User: The target is the bacterial ribonuclease VapC: MKGIFVDTAGWACLFVKTEPYHRYAAALFREQRDRGVRFVTTNYVLLELVALFMSPLKLPRAKLIDYIEAIKRAPYVDVVHVDEGLDAAGWALLKSRTDKDWSLVDAVSFVVMQERGIKEALTTDHHFEQAGFIRLLK
The starting design is an 84-residue minibinder: SETLRERARRTLEDLVRRHPDDRGLRELLELAEEAEREFPDASDETIAGLYRRVAENFERNGPAGLPRARQEVEADRIFLRAAS

In silico complex, binder last:
């Protein structure tokens, strides 16, 4: 299955018009959606995104809710709900790479991408390149 | 010739016509048409996709799928508004 992973930075670029990559991210998202690509994210990413929307971005509560619900409801977005096994796999990956500054959210994202054969991430985060994936917002 | 959005809209219109007692389906067609009017600069493929997804959901799930289909149209509108 052809897919694109979207991380916290990617979602912020899509929704926050003042982000430097906003226009590029929006165009890329539209083009890939229209080609039938599946966008994949996790509920760990969404947890991190809610925190980012609250601070430092300080979005109005109504906009924050609208954006999170749009991600959860869009027919072209899969939200992977992290279970005990996926959490454990992400933790094991994080522990195995003490030379990297990866968060658990990053590590779980990488496990999801590997398990699903997803090579591309809609992100500005260099950590995805360090893990061997293609960073689309550059 | 007929655009992708015109074809997709007609497909949903025909579905509504075949199910005249389904008020929920008719309301979804109206919601999709409202979304199309809200975003006059959206691409043909984007608008066609919006109509097509509603029709496909109903073909797959029937009336039981209508609440989810409504949520999907509203999510599409949020993404379109963010990109505009």
């Amino acid at each position: 299955m052809k897919g694109i992973f979207v991380d916290t930075a990617g979602w912020a670029c899509l929704f926050v018009k003042t982000e430097p990559y906003h226009r590029y991210a929006a165009a890329l998202f539209r083009e890939q959606r229209d080609r039938g690509v599946r966008f994949v994210t996790t509920n760990y990413v969404l947890l991190e995104l809610v925190a980012l929307f609250m601070s430092p971005l300080k979005l109005p509560r109504a906009k924050l809710i609208d954006y999170i619900e749009a991600i959860k409801r869009a027919p072209y977005v899969d939200v992977v709900h992290v279970d005990e096994g996926l959490d454990a796999a992400g933790w094991a990956l994080l522990k195995s790479r003490t030379d990297k500054d990866w968060s658990l959210v990053d590590a779980v994202s990488f496990v999801v991408m590997q398990e699903r054969g997803i090579k591309e991430a809609l992100t500005t985060d260099h950590h995805f390149e360090q893990a061997g994936f293609i960073r689309l917002l550059k | 010739s007929e655009t992708l959005r015109e074809r997709a809209r007609r497909t949903l219109e025909d579905l509504v016509r075949r199910h005249p007692d389904d008020r929920g389906l008719r309301e979804l067609l109206e919601l999709a048409e409202e979304a199309e009017r809200e975003f006059p600069d959206a691409s043909d493929e984007t608008i066609a996709g919006l109509y097509r997804r509603v029709a496909e959901n109903f073909e797959r799930n029937g009336p039981a799928g209508l609440p989810r289909a409504r949520q999907e149209v509203e999510a599409d509108r949020i993404f379109l508004r963010a990109a505009s």
All structures and binding effects here are computed predictions, with nothing measured experimentally.

Binder R53, in helix 3, rests against target P75 and Y76. Is the R53Y mutant predicted to be a stronger binder?

Advisor: No, it is predicted to bind about as well. The tyrosine keeps only the contact with target P75, while binder D76 gains a salt bridge to target R33, so the changes may offset each other. The starting design remains the template, meaning the best design so far.

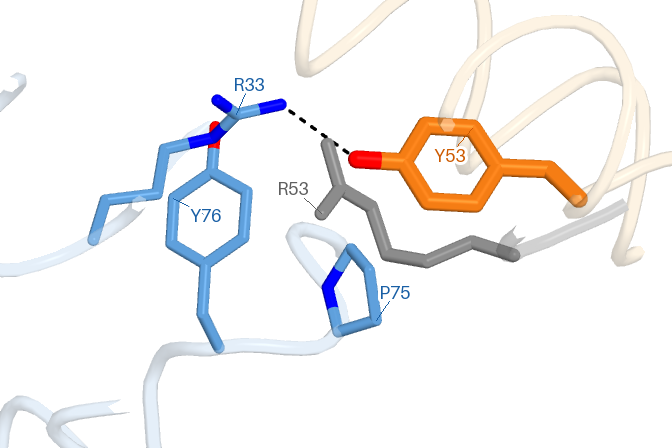
R53Y is shown with the old side chain in gray, the new one in orange, and target R33, P75 and Y76 in blue. Each close-up shows one of several predicted models, with close polar atoms joined by dashes; a bond that most other predictions lack is treated as absent in the text.

User: Binder T46 hydrogen-bonds to target R33 and D34, and binder R53 touches target P75 and Y76. Binder A82 touches target F15, with a backbone hydrogen bond to target H22. Is T46K+R53L+A82D predicted to bind worse than the template?

Advisor: Yes, far worse, with no reliable binding position predicted. A lysine near target R33 could be repelled, and an aspartate beside target F15 would be costly to bury, but no single substitution can be blamed.

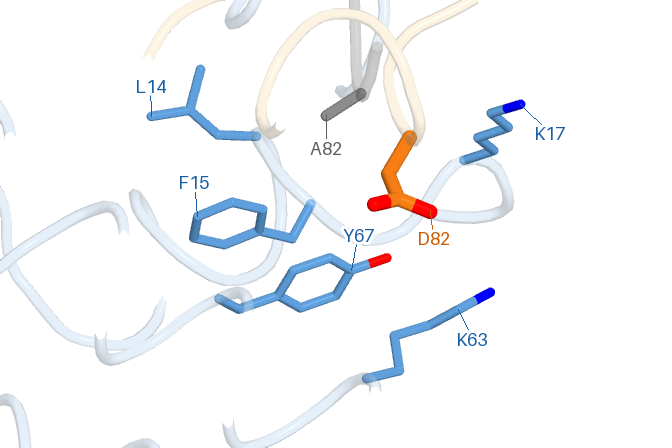
A82D is shown with target L14, F15, K17, K63 and Y67.

User: Binder E72 touches target P75, and binder F79 sits among target W11, F15, F29, A70, I71, A74 and Y76. True or false: E72Q+F79L and the template are predicted to bind about equally?

Advisor: True, the predictions are about equal, and the template stays. The glutamine still touches target P75, while the leucine reaches only target F15, F29 and Y76. Binder A82 and S84 lose backbone hydrogen bonds, but new ones from binder R81 and A83 to target K17 and R30 may compensate.

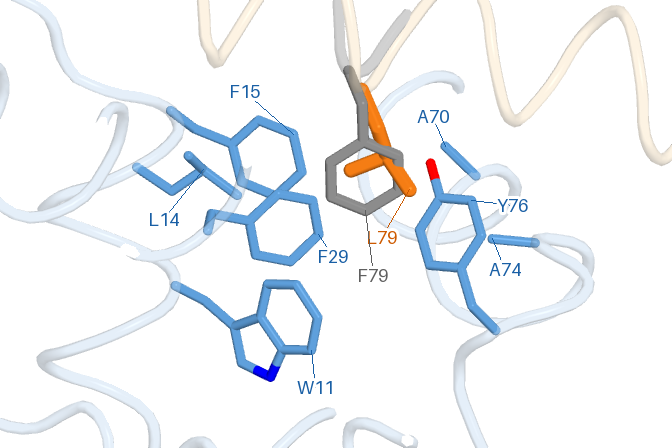
F79L is shown with target W11, L14, F15, F29, A70, A74 and Y76.

User: Binder I78, in helix 4, lies against target D66, Y67 and A70. Does I78H raise, lower or preserve predicted binding?

Advisor: It lowers predicted binding sharply, and the mutant cannot be placed on the target with confidence. This patch probably suits a compact aliphatic side chain better than a polar ring.

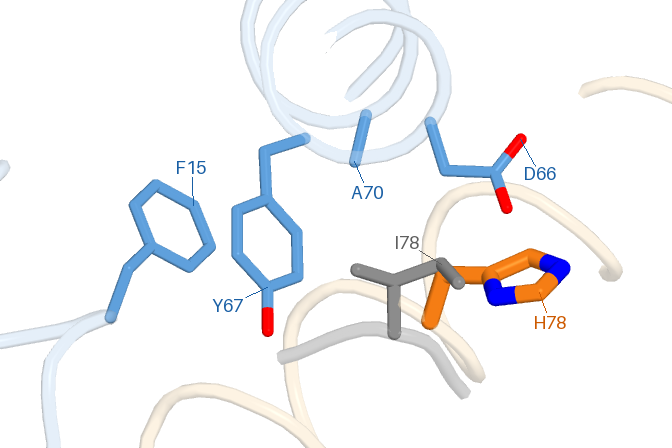
I78H is shown with target F15, D66, Y67 and A70.

User: Binder D76 touches and hydrogen-bonds to target Y76, and binder F79 fills the pocket around target F15 and F29. Is D76W+F79L expected to be a stronger binder?

Advisor: No, it is expected to be much weaker. The tryptophan lies on target P75 and Y76 without the hydrogen bond, and the leucine fills less of the pocket. Helix 3 also loses contacts with target R33, D34 and Y76. Since F79L is tolerated alongside E72Q, the bulky tryptophan is the likelier cause.

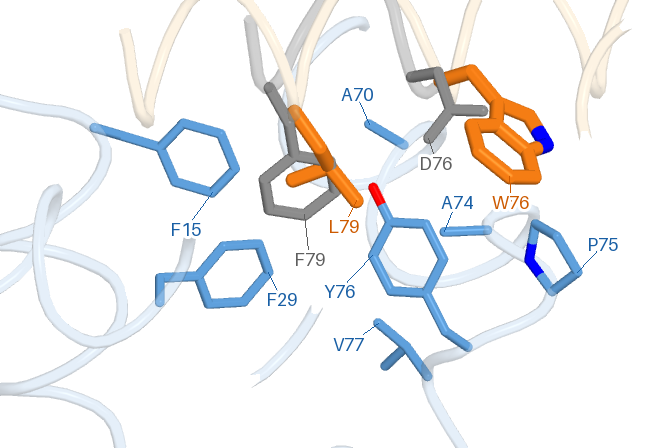
D76W+F79L is shown with target F15, F29, A70, A74, P75, Y76 and V77.

User: Binder A75 nestles against target A70, R73 and A74. Is A75F predicted to bind worse than the template?

Advisor: Yes, its predicted binding is far worse, and no dependable complex emerges. Helix 4 seems to approach the target so closely here that a methyl group fits and a phenyl ring does not.

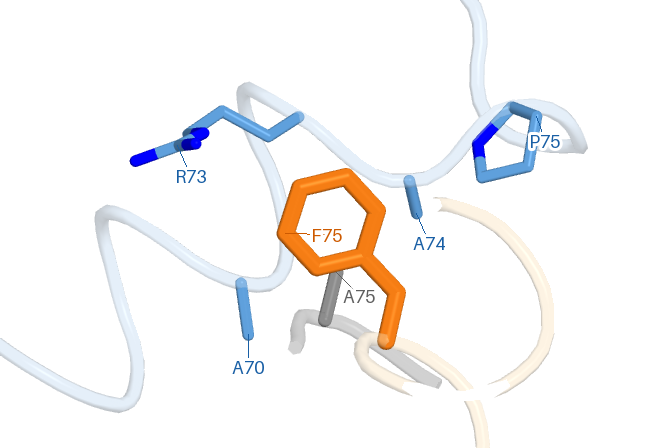
A75F is shown with target A70, R73, A74 and P75.

User: Binder R53 touches target P75 and Y76, and binder D76 hydrogen-bonds to that same tyrosine. True or false: R53Y+D76H and the template are predicted to bind about equally?

Advisor: False; the mutant is predicted to bind better and becomes the template. Binder Y53 lies against target P75 and Y76, while binder H76 keeps the hydrogen bond and touches target R33 and Y76. R53Y alone makes little difference, so the histidine appears necessary for the gain, perhaps because both new rings fit together around target Y76.

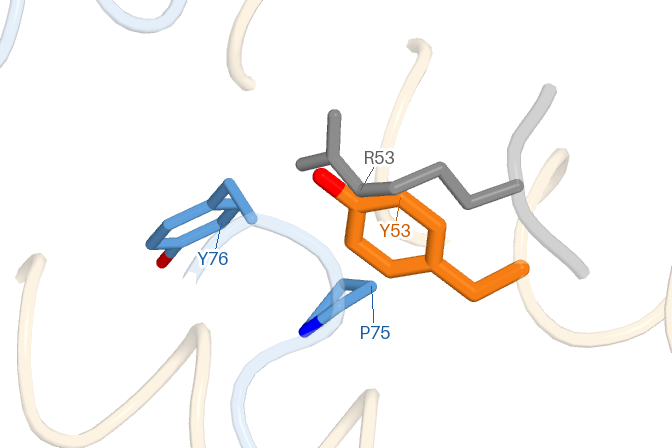
R53Y is shown with target P75 and Y76.

User: Binder I78 contacts target D66, Y67 and A70. Does I78V raise, lower or preserve computed binding?

Advisor: It preserves computed binding, and the template keeps isoleucine. Valine no longer reaches target D66 but holds on to Y67 and A70, suggesting that these hydrophobic contacts are the important ones.

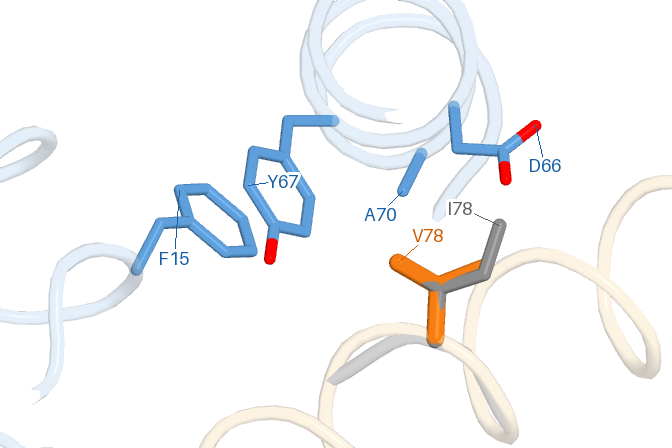
I78V is shown with target F15, D66, Y67 and A70.

User: Binder Q71 lies alongside target R73. Is Q71M predicted to be a stronger binder?

Advisor: No, it is predicted to be weaker. Methionine also touches target R73, so the contacts do not explain the loss. A polar amide may simply be a better neighbor for the charged arginine.

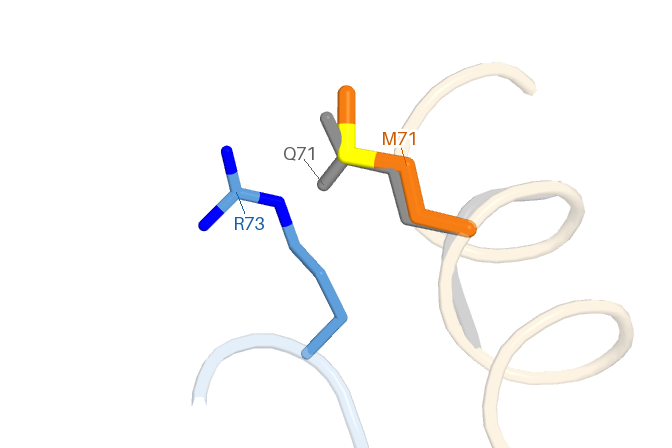
Q71M is shown with target R73.

User: Binder S43, in a loop, hydrogen-bonds to target D34. Binder E72 touches target P75, and binder I78 touches target D66, Y67 and A70. Is S43N+E72W+I78W expected to bind worse than the template?

Advisor: Yes, it is expected to bind far worse, and its placement is uncertain. Crowding at binder position 78 would fit the I78H result, although the other substitutions may contribute.

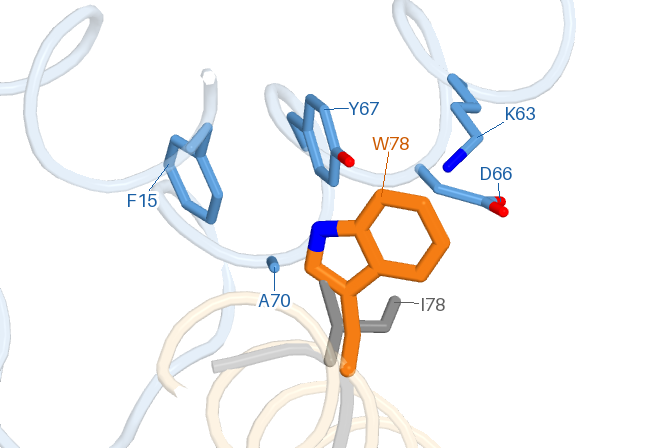
I78W is overlaid on the template's pose, with target F15, K63, D66, Y67 and A70.

User: Binder Y53 rests on target P75 and Y76. True or false: the reversion Y53R and the template are predicted to bind about equally?

Advisor: False; the mutant is predicted to bind far worse. Arginine touches target P75 but loses Y76, and binder S84 loses its backbone hydrogen bond to target K17. The tyrosine thus seems to matter once binder H76 is present, so a substitution that is neutral alone can be valuable in a pair.

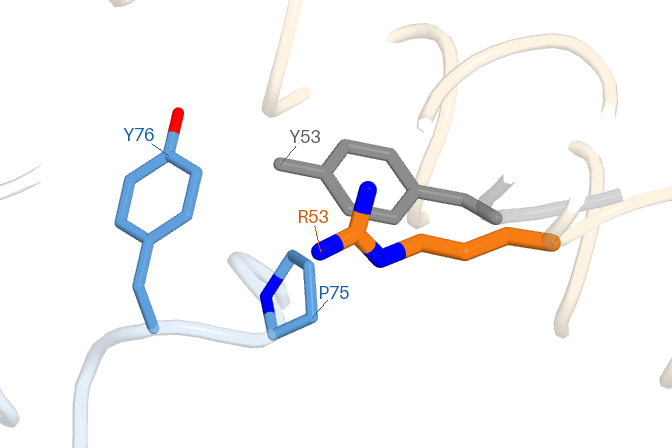
Y53R is shown with target P75 and Y76.

User: Binder E45 touches target D34, binder I78 touches target D66, Y67 and A70, and binder A83 just grazes target A26. Does E45P+I78V+A83T raise, lower or preserve predicted binding?

Advisor: It raises predicted binding, and all three substitutions enter the template. Proline keeps the contact with target D34, and valine those with target Y67 and A70. Threonine settles against target A26 and R30, with a backbone hydrogen bond to the latter, though binder S84 loses its bond to target K17. Since I78V alone is neutral, the gain may come from the threonine's packing, from removing a negative charge beside target D34, or both.

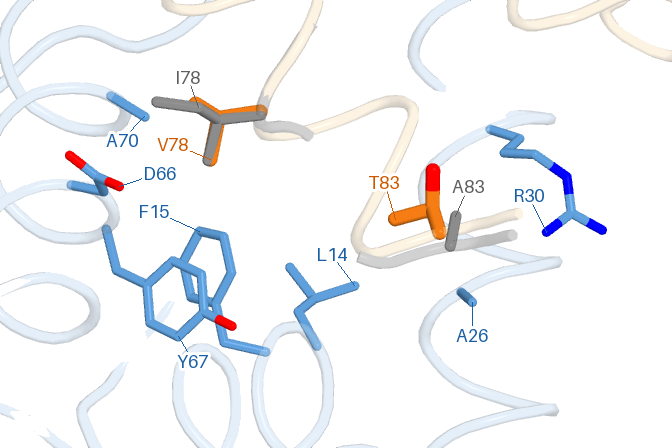
I78V+A83T is shown with target L14, F15, A26, R30, D66, Y67 and A70.

User: Binder R68 sits near the similarly charged target R73, binder V78 touches target Y67 and A70, and binder S84 brushes target K17. Is R68D+V78Y+S84W predicted to be a stronger binder?

Advisor: No, it is predicted to be much weaker. The aspartate finds no lasting partner, the tryptophan only skims target K17, and the tyrosine touches target D66, Y67 and A70. A ring at binder position 78 is again a suspect, though it is not isolated here.

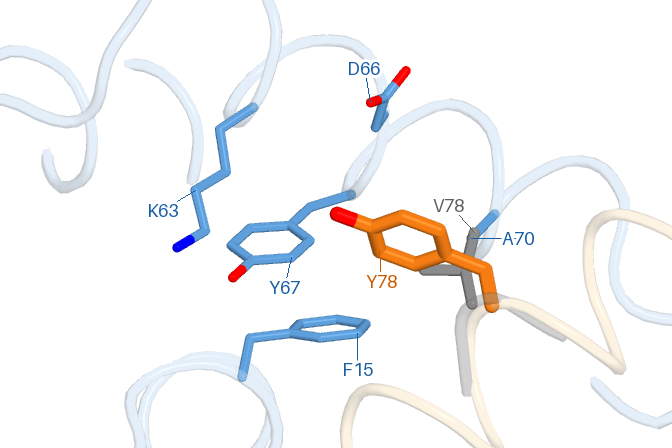
V78Y is shown with target F15, K63, D66, Y67 and A70.

User: Binder R81 and T83 make backbone hydrogen bonds to target K17 and R30, respectively, and the threonine also touches target A26. Is R81W+T83F modelled as binding worse than the template?

Advisor: Yes, its modelled binding is far worse. The tryptophan trades the bond to target K17 for contact with target K63, and the phenylalanine reaches target L14, F15, A26 and F29. Meanwhile, binder S43 and T46 lose their hydrogen bonds to target D34. Extra bulk at the end of helix 4 may tilt the binder away from that residue.

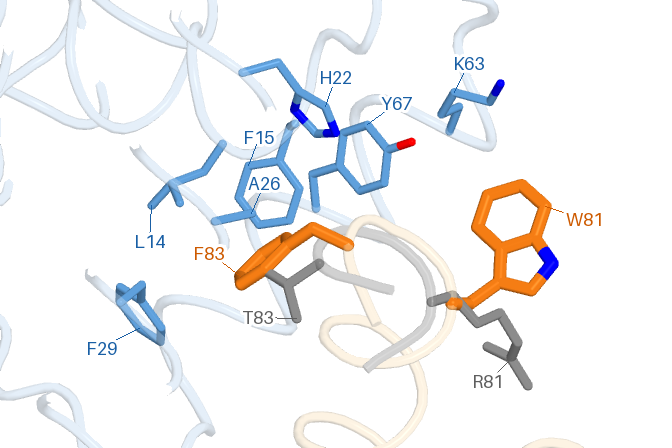
R81W+T83F is shown with target L14, F15, H22, A26, F29, K63 and Y67.

User: Binder Q71 touches target R73, binder E72 touches target P75, and binder L80 scarcely reaches target R33. True or false: Q71A+E72F+L80I and the template are predicted to bind about equally?

Advisor: False; the mutant is predicted to bind worse. The alanine and phenylalanine keep the same partners, and the isoleucine has no consistent contact, which explains little. As with Q71M, losing polar side chains near target R73 may be unfavorable.

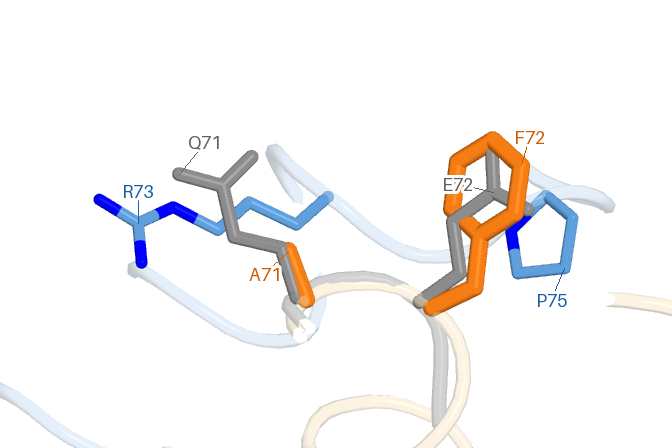
Q71A+E72F is shown with target R73 and P75.

User: Binder T46, in helix 3, hydrogen-bonds to target R33 and D34. Does T46A raise, lower or preserve computed binding?

Advisor: It raises computed binding, and the mutant becomes the template. Alanine gives up those hydrogen bonds and only grazes target R33 and D34, so the contacts do not account for the gain. Perhaps the bonds do not repay the cost of stripping water from the hydroxyl, or a smaller side chain lets the helix settle better.

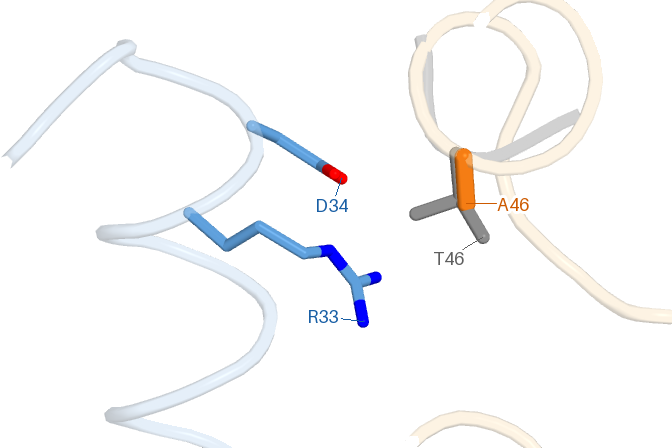
T46A is shown with target R33 and D34.

User: Binder R68 lies near target R73, binder F79 fills the pocket around target F15 and F29, and binder R81 makes a backbone hydrogen bond to target K17. Is R68D+F79W+R81A expected to be a stronger binder?

Advisor: No, it is expected to be much weaker. Binder D68 and E72 form salt bridges with target R73, and the tryptophan adds contact with target L14 and a hydrogen bond to the backbone of target A70. However, the alanine only brushes target K17, binder P45 leaves target D34, and binder Y53 and E72 leave target P75. The larger ring or the new charge pairing may shift the binder, costing more than the added contacts provide.

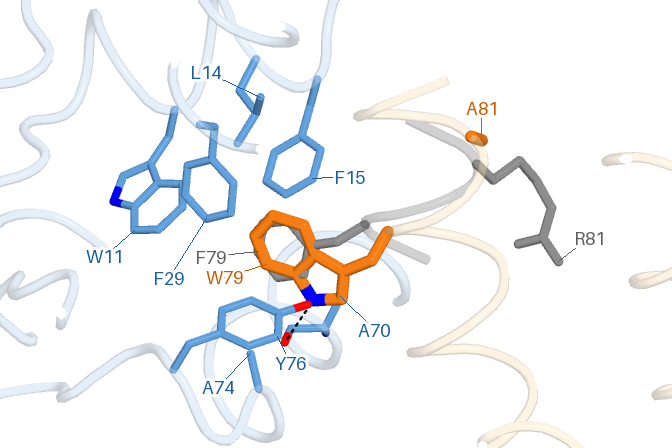
F79W+R81A is shown with target W11, L14, F15, F29, A70, A74 and Y76.

User: Which design is best overall?

Advisor: The best carries E45P+T46A+R53Y+D76H+I78V+A83T. It is predicted to bind far better than the starting design, with a confidently modelled interface.

Its sequence is: SETLRERARRTLEDLVRRHPDDRGLRELLELAEEAEREFPDASDPAIAGLYRYVAENFERNGPAGLPRARQEVEAHRVFLRATS

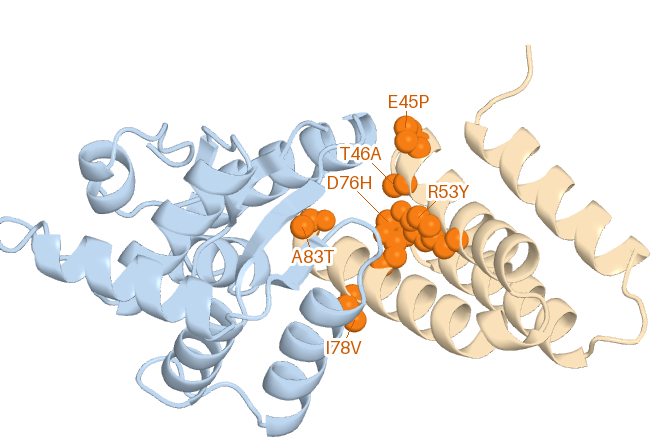
The whole final complex is shown with the target in pale blue, the binder in pale orange, and side chains that differ from the start as orange spheres.

User: What does this target want from a binder?

Advisor: The predictions favor a closely fitted helix 4. Binder F79 occupies the target's hydrophobic pocket around W11, F15, F29 and Y76, where leucine is tolerated in one combination. Nearby, they favor tiny A75 and an aliphatic valine or isoleucine at binder position 78, facing target Y67 and A70. Small binder residues A82 and T83 cover target F15, A26 and R30.

They also favor binder Y53 and H76 as a pair around target Y76, with the histidine supplying a hydrogen bond. At the edges, they prefer polar binder Q71 beside target R73, and alanine over threonine at binder position 46. The best design also holds target D34 through binder S43 and P45, and target K17 through the backbone of binder R81.

The predictions argue against rings at binder positions 75 and 78, and against restoring R53 alongside H76. With less certainty, because they appear only in combinations, they disfavor T46K, A82D, R68D, T83F and tryptophans along helix 4. Added contacts in one spot can accompany weaker predicted binding when the rest of the interface loosens.